Designing a nanobody against a DUF4280 domain-containing protein

The target is a DUF4280 domain-containing protein from Polyangiaceae, with this sequence: MPCLVVHGARLRCSQGTSQATLTVLPSSEARGDEQPAATVMDHKPLLNVATFGMCQTQANPQVASATAAAQGVLTPMPCVPLVTAPWSPGASFVKVGQHAALTADSTCTCQWTGTVEVVDPGSVIEVE

The starting nanobody, numbered sequentially like the target, is: EVQLVESGGGLVQAGGSLRLSCVASGITLKNRRIAWYRQPPGNERDWVATIDGPLTYAADSVKGRFTVSRDNAKNTLYLQMNSLEPEDTATYYCWDVDLNIWGQGTLVTVSS

Backbone model:
């Protein structure tokens, strides 16, 4: 059973240069290890999902443009984690408010096709 | 003590513009992650936009109309609101994301 994801969880993007922290609003209706529990809806760019440093994919137009200006030398650009769809899958039987709880197995995808995944859920509480 | 104080709200006609301010005391806003939220009458708070260092991102409902900026010399965050619509009527708050500190809010009313 995957662990419950809470405020302060660490995330990774397949196209990013550094890990980011997940922020959960303190009004969350549930706690794991004294931290607010996350839901599949906690994906707002720069609000819930912090920057992954630099983006390295030319699917990102800023990276493509910078790389072209550098005569084909890959030139990473600052990451804004443009995640427009909720995390999936959520917990099967555990909800926080009206939404499925976020688990260590959940992923989401940025607009430039980077896969965002949980590296450290921030809790040891197992959920289904 | 850290405080955030919003100002600049008021009554404006649809299509008009307003600039809201969020003045910080007890903390320097430079490089902080600050969000603007709004609460329409009788509804839950909605995220509007966030600034994190040099990066900004606005919710789809306000993208292109609202711009966040920061003046480090005045320790002040701004929300420039253009092309206002009646559905933008709300109390607007600034929020330090990492410290979990909210301002008191400033009311914006957009008449049709």
């Amino acid at each position: 059973m995957p662990c419950l994801v809470v405020h302060g969880a660490r995330l990774r993007c397949s196209q990013g240069t550094s890990q980011a922290t997940l922020t959960v609003l303190p009004s969350s209706e549930a706690r794991g290890d004294e931290q607010p529990a996350a839901t599949v809806m906690d994906h707002k760019p720069l609000l819930n999902v912090a920057t992954f440093g630099m983006c390295q994919t030319q699917a990102n137009p800023q990276v493509a443009s910078a790389t072209a200006a550098a005569q084909g030398v890959l030139t990473p650009m600052p990451c804004v984690p443009l995640v427009t769809a909720p995390w999936s899958p959520g917990a099967s039987f555990v909800k926080v408010g009206q939404h499925a709880a976020l688990t260590a197995d959940s992923t989401c995808t940025c607009q430039w096709t980077g896969t965002v995944e949980v590296v450290d859920p921030g809790s040891v509480i197992e959920v289904e | 003590e850290v405080q955030l104080v919003e100002s600049g709200g008021g009554l404006v006609q649809a299509g008009g513009s307003l600039r809201l301010s969020c003045v910080a005391s007890g903390i320097t806003l430079k490089n902080r992650r600050i969000a603007w939220y709004r609460q329409p009458p009788g509804n839950e708070r909605d995220w509007v936009a966030t600034i994190d260092g040099p990066l900004t991102y606005a919710a789809d409902s306000v993208k292109g109309r609202f711009t966040v900026s920061r003046d480090n010399a005045k320790n002040t965050l701004y929300l420039q609101m253009n092309s206002l619509e009646p559905e933008d009527t709300a109390t607007y708050y600034c929020w330090d994301v990492d410290l979990n500190i909210w301002g008191q809010g400033t009311l914006v009313t957009v008449s049709s």

All structures and binding outcomes here are computed predictions, and none has been checked by experiment.

What does Y57→M do in the nanobody's CDR2 loop? It is predicted to diminish binding. In the starting design, our first baseline, Y57 lies against target P45, L46 and L82, while the mutant cannot be placed reliably on the target. Methionine is hydrophobic too, but its flexible chain may settle less well on this nonpolar patch.

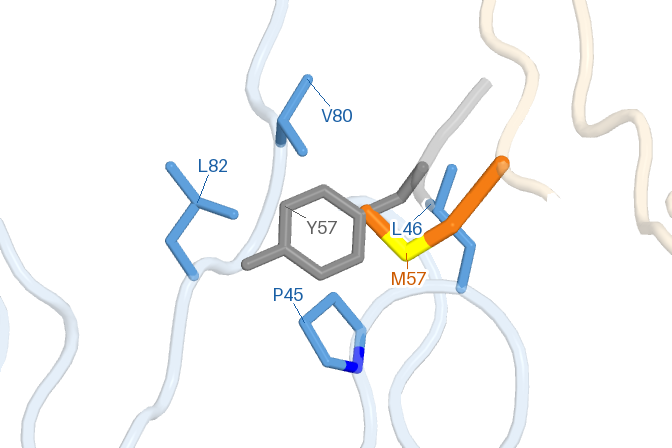
Y57→M beside target P45, L46, V80 and L82, with the old side chain gray, the new one orange and target residues blue. Throughout, dashed lines are the polar contacts of just the one model drawn; the text counts only contacts that most of the models share.

How does Y57→R fare? This mutant is a poorer predicted binder than the baseline. Its position on the target is uncertain, but a long, charged side chain is plausibly ill suited to the proline and leucines that tyrosine touches.

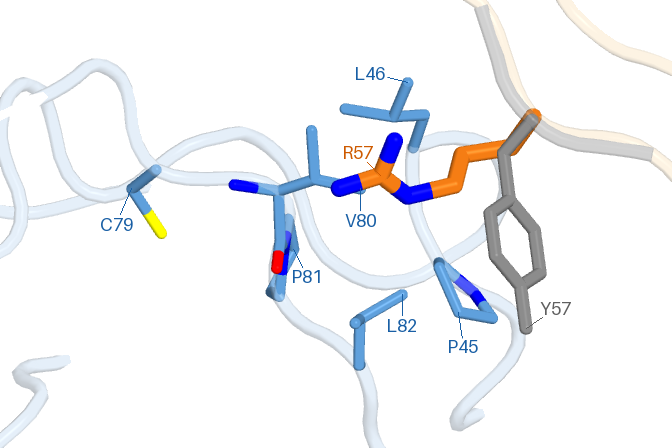
Y57→R overlaid on the baseline pose, near target P45, L46, V80 and L82.

What happens with R33→A in CDR1? The mutation is predicted to be severely damaging. R33 forms hydrogen bonds to target T23 and the backbone of target L46. Alanine has neither the reach nor the donor groups for these, and no dependable binding pose emerges, which suggests that the arginine anchors the interface.

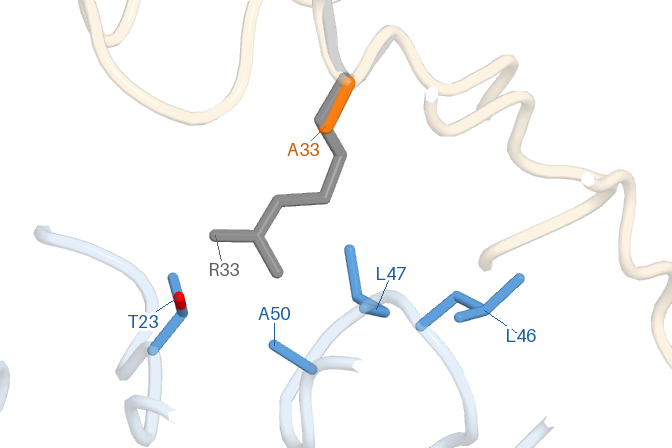
R33→A overlaid on the baseline pose, near target T23, L46 and L47.

And R33→T together with A35→E, both in CDR1? The pair is predicted to weaken binding greatly, and the complex becomes uncertain. Threonine is probably too short to replace arginine's hydrogen bonds, while glutamate brings a charge to where A35 just grazes target L47. Losing R33 could be explanation enough, so the effect of E35 is unknown.

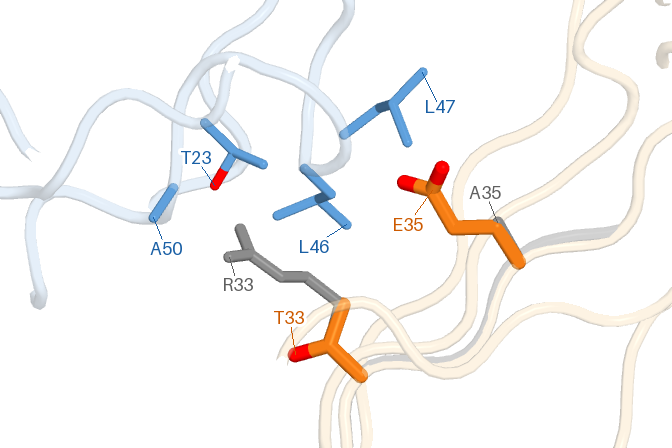
R33→T and A35→E overlaid on the baseline pose, near target T23, L46 and L47.

What comes of R33→F combined with W95→V in CDR3? By the model, this mutant is far less likely to bind, and it has no well-defined pose. Phenylalanine cannot supply R33's hydrogen bonds, and valine offers much less surface than W95, which covers target L25, P26 and L47. Both losses could matter, but their shares cannot be separated.

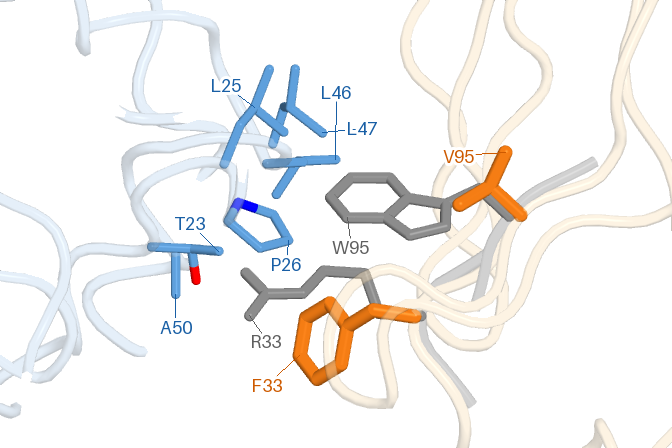
R33→F and W95→V overlaid on the baseline pose, near target T23, L25, P26, L46 and L47.

How about T50→W in CDR2 with V97→T in CDR3? Together they are predicted to diminish binding. The nanobody's T50 rests against target L46, and its V97 against target T23. Tryptophan may crowd the first contact and threonine makes the second more polar, but with no trustworthy pose, neither can be singled out.

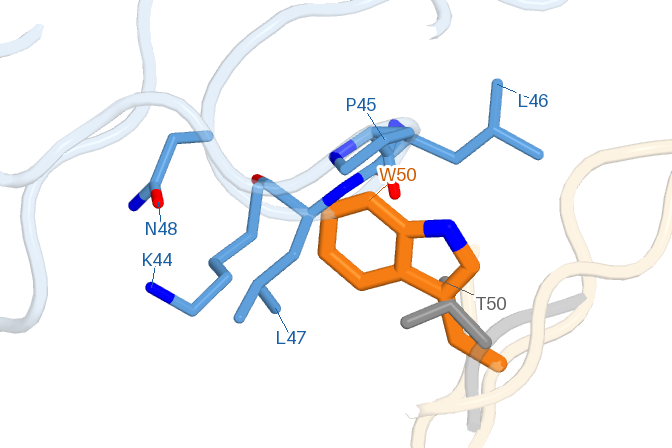
T50→W overlaid on the baseline pose, near target P45, L46 and L47.

What is the effect of L55→F in CDR2? It is predicted to weaken binding. L55 nestles against target L46 and V80, whereas the mutant's placement is unresolved. Both side chains are nonpolar, so shape is the likelier issue: a flat ring may fit here less well than a branched leucine.

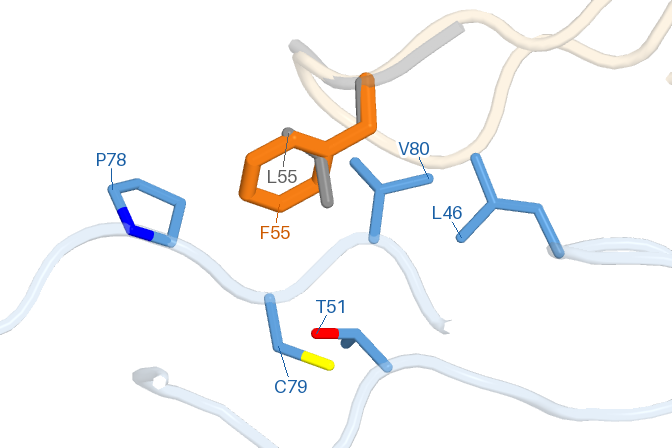
L55→F overlaid on the baseline pose, near target L46, T51 and V80.

Where does Y57→W lead? The result is a poorer predicted binder. Tryptophan keeps an aromatic face where tyrosine meets target P45, L46 and L82, yet the model cannot settle on a complex. The larger ring system may be hard to accommodate.

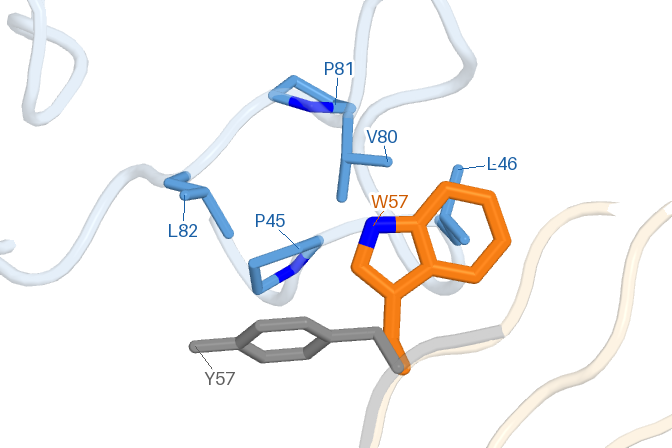
Y57→W overlaid on the baseline pose, near target P45, L46, V80 and L82.

What does T56→S in CDR2 change? It is predicted to be advantageous, and this mutant becomes the baseline. Serine, like threonine, only brushes target L46, but the neighboring Y57 trades its contact with L46 for one with target V80. Removing a methyl group may let the loop sit differently, although the contacts do not clearly explain the gain.

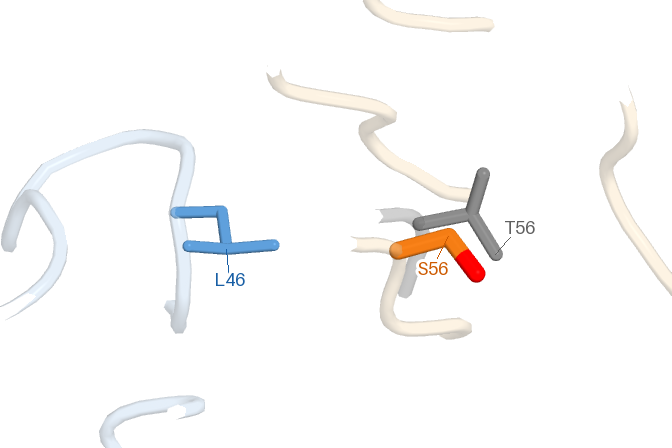
T56→S beside target L46.

How do L55→W and Y57→K perform together? They are predicted to diminish binding sharply, leaving no reliable pose. In the current baseline, L55 meets target L46, T51 and V80, and Y57 meets target P45, V80 and L82. Added bulk at one position and a charge at the other could each disturb this largely hydrophobic contact.

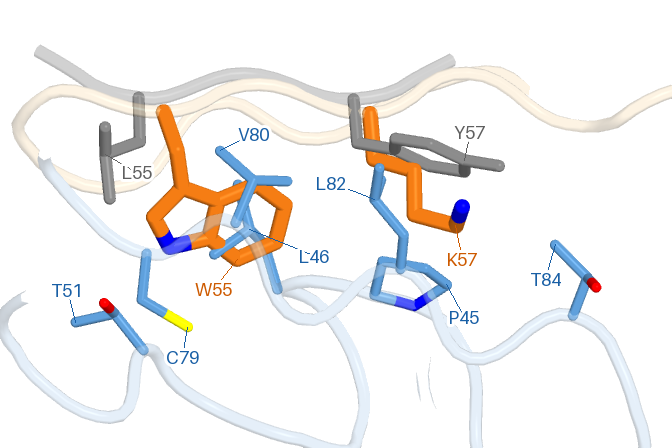
L55→W and Y57→K overlaid on the baseline pose, near target P45, L46, T51, V80 and L82.

What about L55→M? By the model, the mutant is less likely to bind. Methionine keeps leucine's contacts with target T51 and V80 and reaches P78 and C79, but it lets go of L46. Staying against L46 may be worth more than touching additional residues farther away.

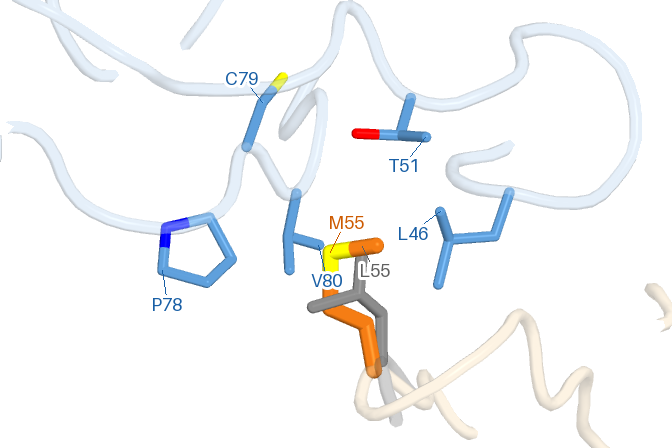
L55→M beside target L46, T51, P78, C79 and V80.

What follows from D52→G in CDR2 plus N100→T in CDR3? This is a much poorer predicted binder, with an uncertain pose. D52 leans on target L46, while N100 makes only glancing contact with target P26. Glycine removes a side chain and could loosen CDR2, though a contribution from threonine cannot be excluded.

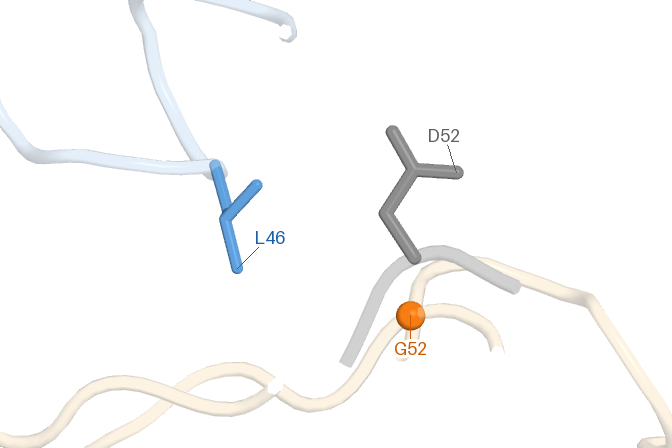
D52→G beside target L46.

How does the nanobody respond to T50→S with Y57→R? The combination is predicted to be highly damaging, and no convincing complex forms in the model. Serine trims a methyl group from a residue touching target L46, and arginine replaces the ring that meets target P45, V80 and L82. Y57→R was already unfavorable alone in the starting design, so serine's role remains unclear.

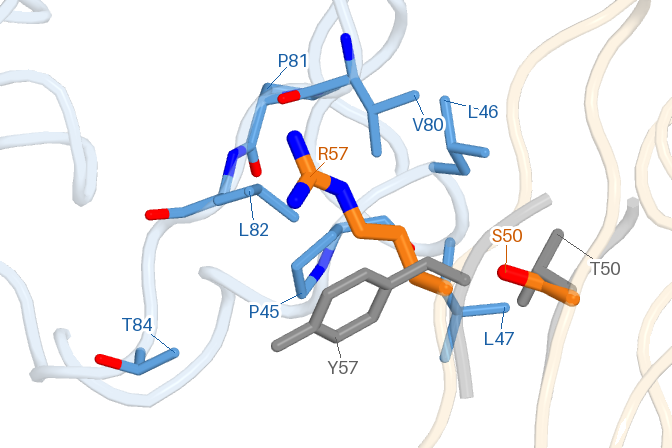
T50→S and Y57→R overlaid on the baseline pose, near target P45, L46, V80 and L82.

What do D98→K and N100→D do in CDR3? They are predicted to boost binding, and both join T56→S in the baseline. D100 sits against target P26 more fully than asparagine did, while position 98 has no consistent target contact before or after. Moving the negative charge and adding a positive one may adjust the loop, but neither mutation can be credited alone.

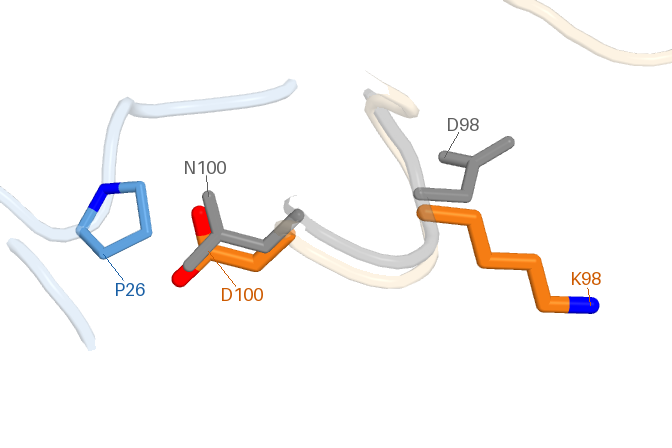
D98→K and N100→D, shown with target P26.

What is the outcome of R33→T paired with V97→S? Binding is predicted to weaken greatly, and the pose is in doubt. Both original residues contact target T23, and R33 also bonds to the target backbone at L46. The result fits the other mutants lacking R33, so it says little about serine itself.

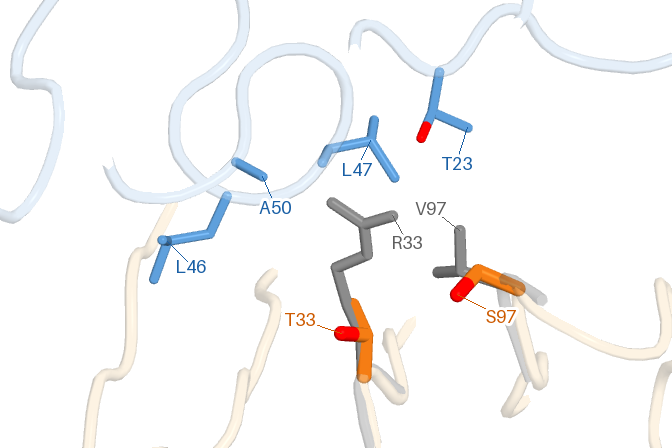
R33→T and V97→S overlaid on the baseline pose, near target T23, L46 and L47.

And V97→W by itself? The model makes this mutant far less likely to bind. Valine is a compact neighbor for target T23, and with tryptophan the nanobody finds no clear seat. The big ring might crowd T23 and its hydrogen bond with the nanobody's R33.

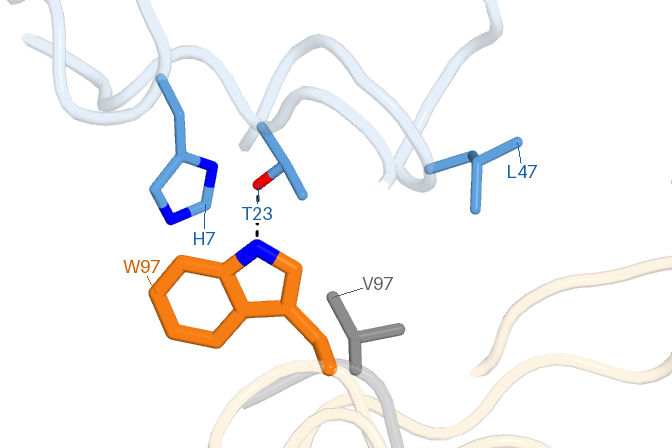
V97→W overlaid on the baseline pose, near target H7, T23 and L47.

What happens with Y57→A? It is predicted to strengthen binding substantially, and the mutation is kept. Tyrosine touches target P45, V80 and L82, whereas alanine keeps P45, gives up the other two and regains L46. A small side chain may let CDR2 sit more snugly at P45 and L46. That reading also fits methionine, arginine, tryptophan and lysine, none of which frees much space.

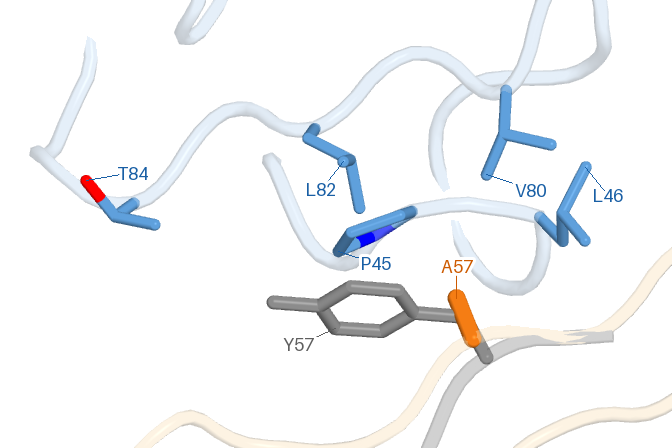
Y57→A beside target P45, L46, V80 and L82.

The best design carries T56→S, Y57→A, D98→K and N100→D. It is a far better predicted binder than the starting nanobody, with a confidently modelled interface, and its sequence is: EVQLVESGGGLVQAGGSLRLSCVASGITLKNRRIAWYRQPPGNERDWVATIDGPLSAAADSVKGRFTVSRDNAKNTLYLQMNSLEPEDTATYYCWDVKLDIWGQGTLVTVSS

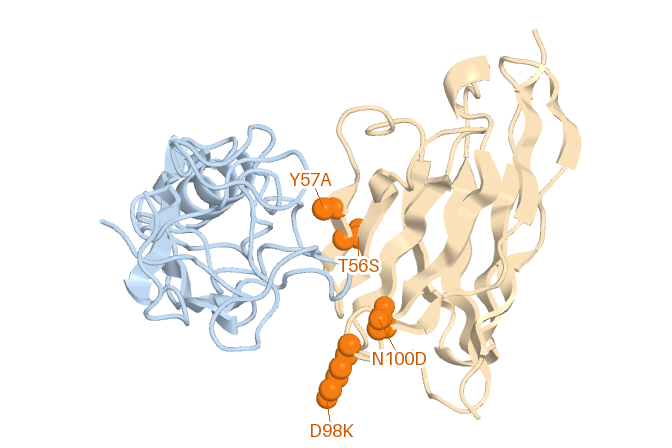
The final complex, with the target pale blue, the nanobody pale orange and side chains that differ from the start as orange spheres.

The predictions favor a binder that closely surrounds the target's loop from K44 to L47. Arginine at nanobody position 33 supplies hydrogen bonds to target T23 and the backbone of L46 and L47. The nanobody's T50, D52, L55 and A57 gather around target L46, with leucine preferred at 55 and a small alanine at 57, next to serine at 56. Framework residues Y37 and W47, which were never varied, lay aromatic surfaces against target L47, and W47 also meets K44 and P45. In CDR3, W95 covers target L25, P26 and L47, while D100, favored together with K98, adds contact with P26.

The predictions argue against removing R33, replacing L55 with a ring or a longer chain, putting long, charged or very bulky residues at 57, and placing tryptophan at 97. Overall, they favor preserving the hydrogen bonds and fitting closely around target L46 over adding bulk to reach more of the surface.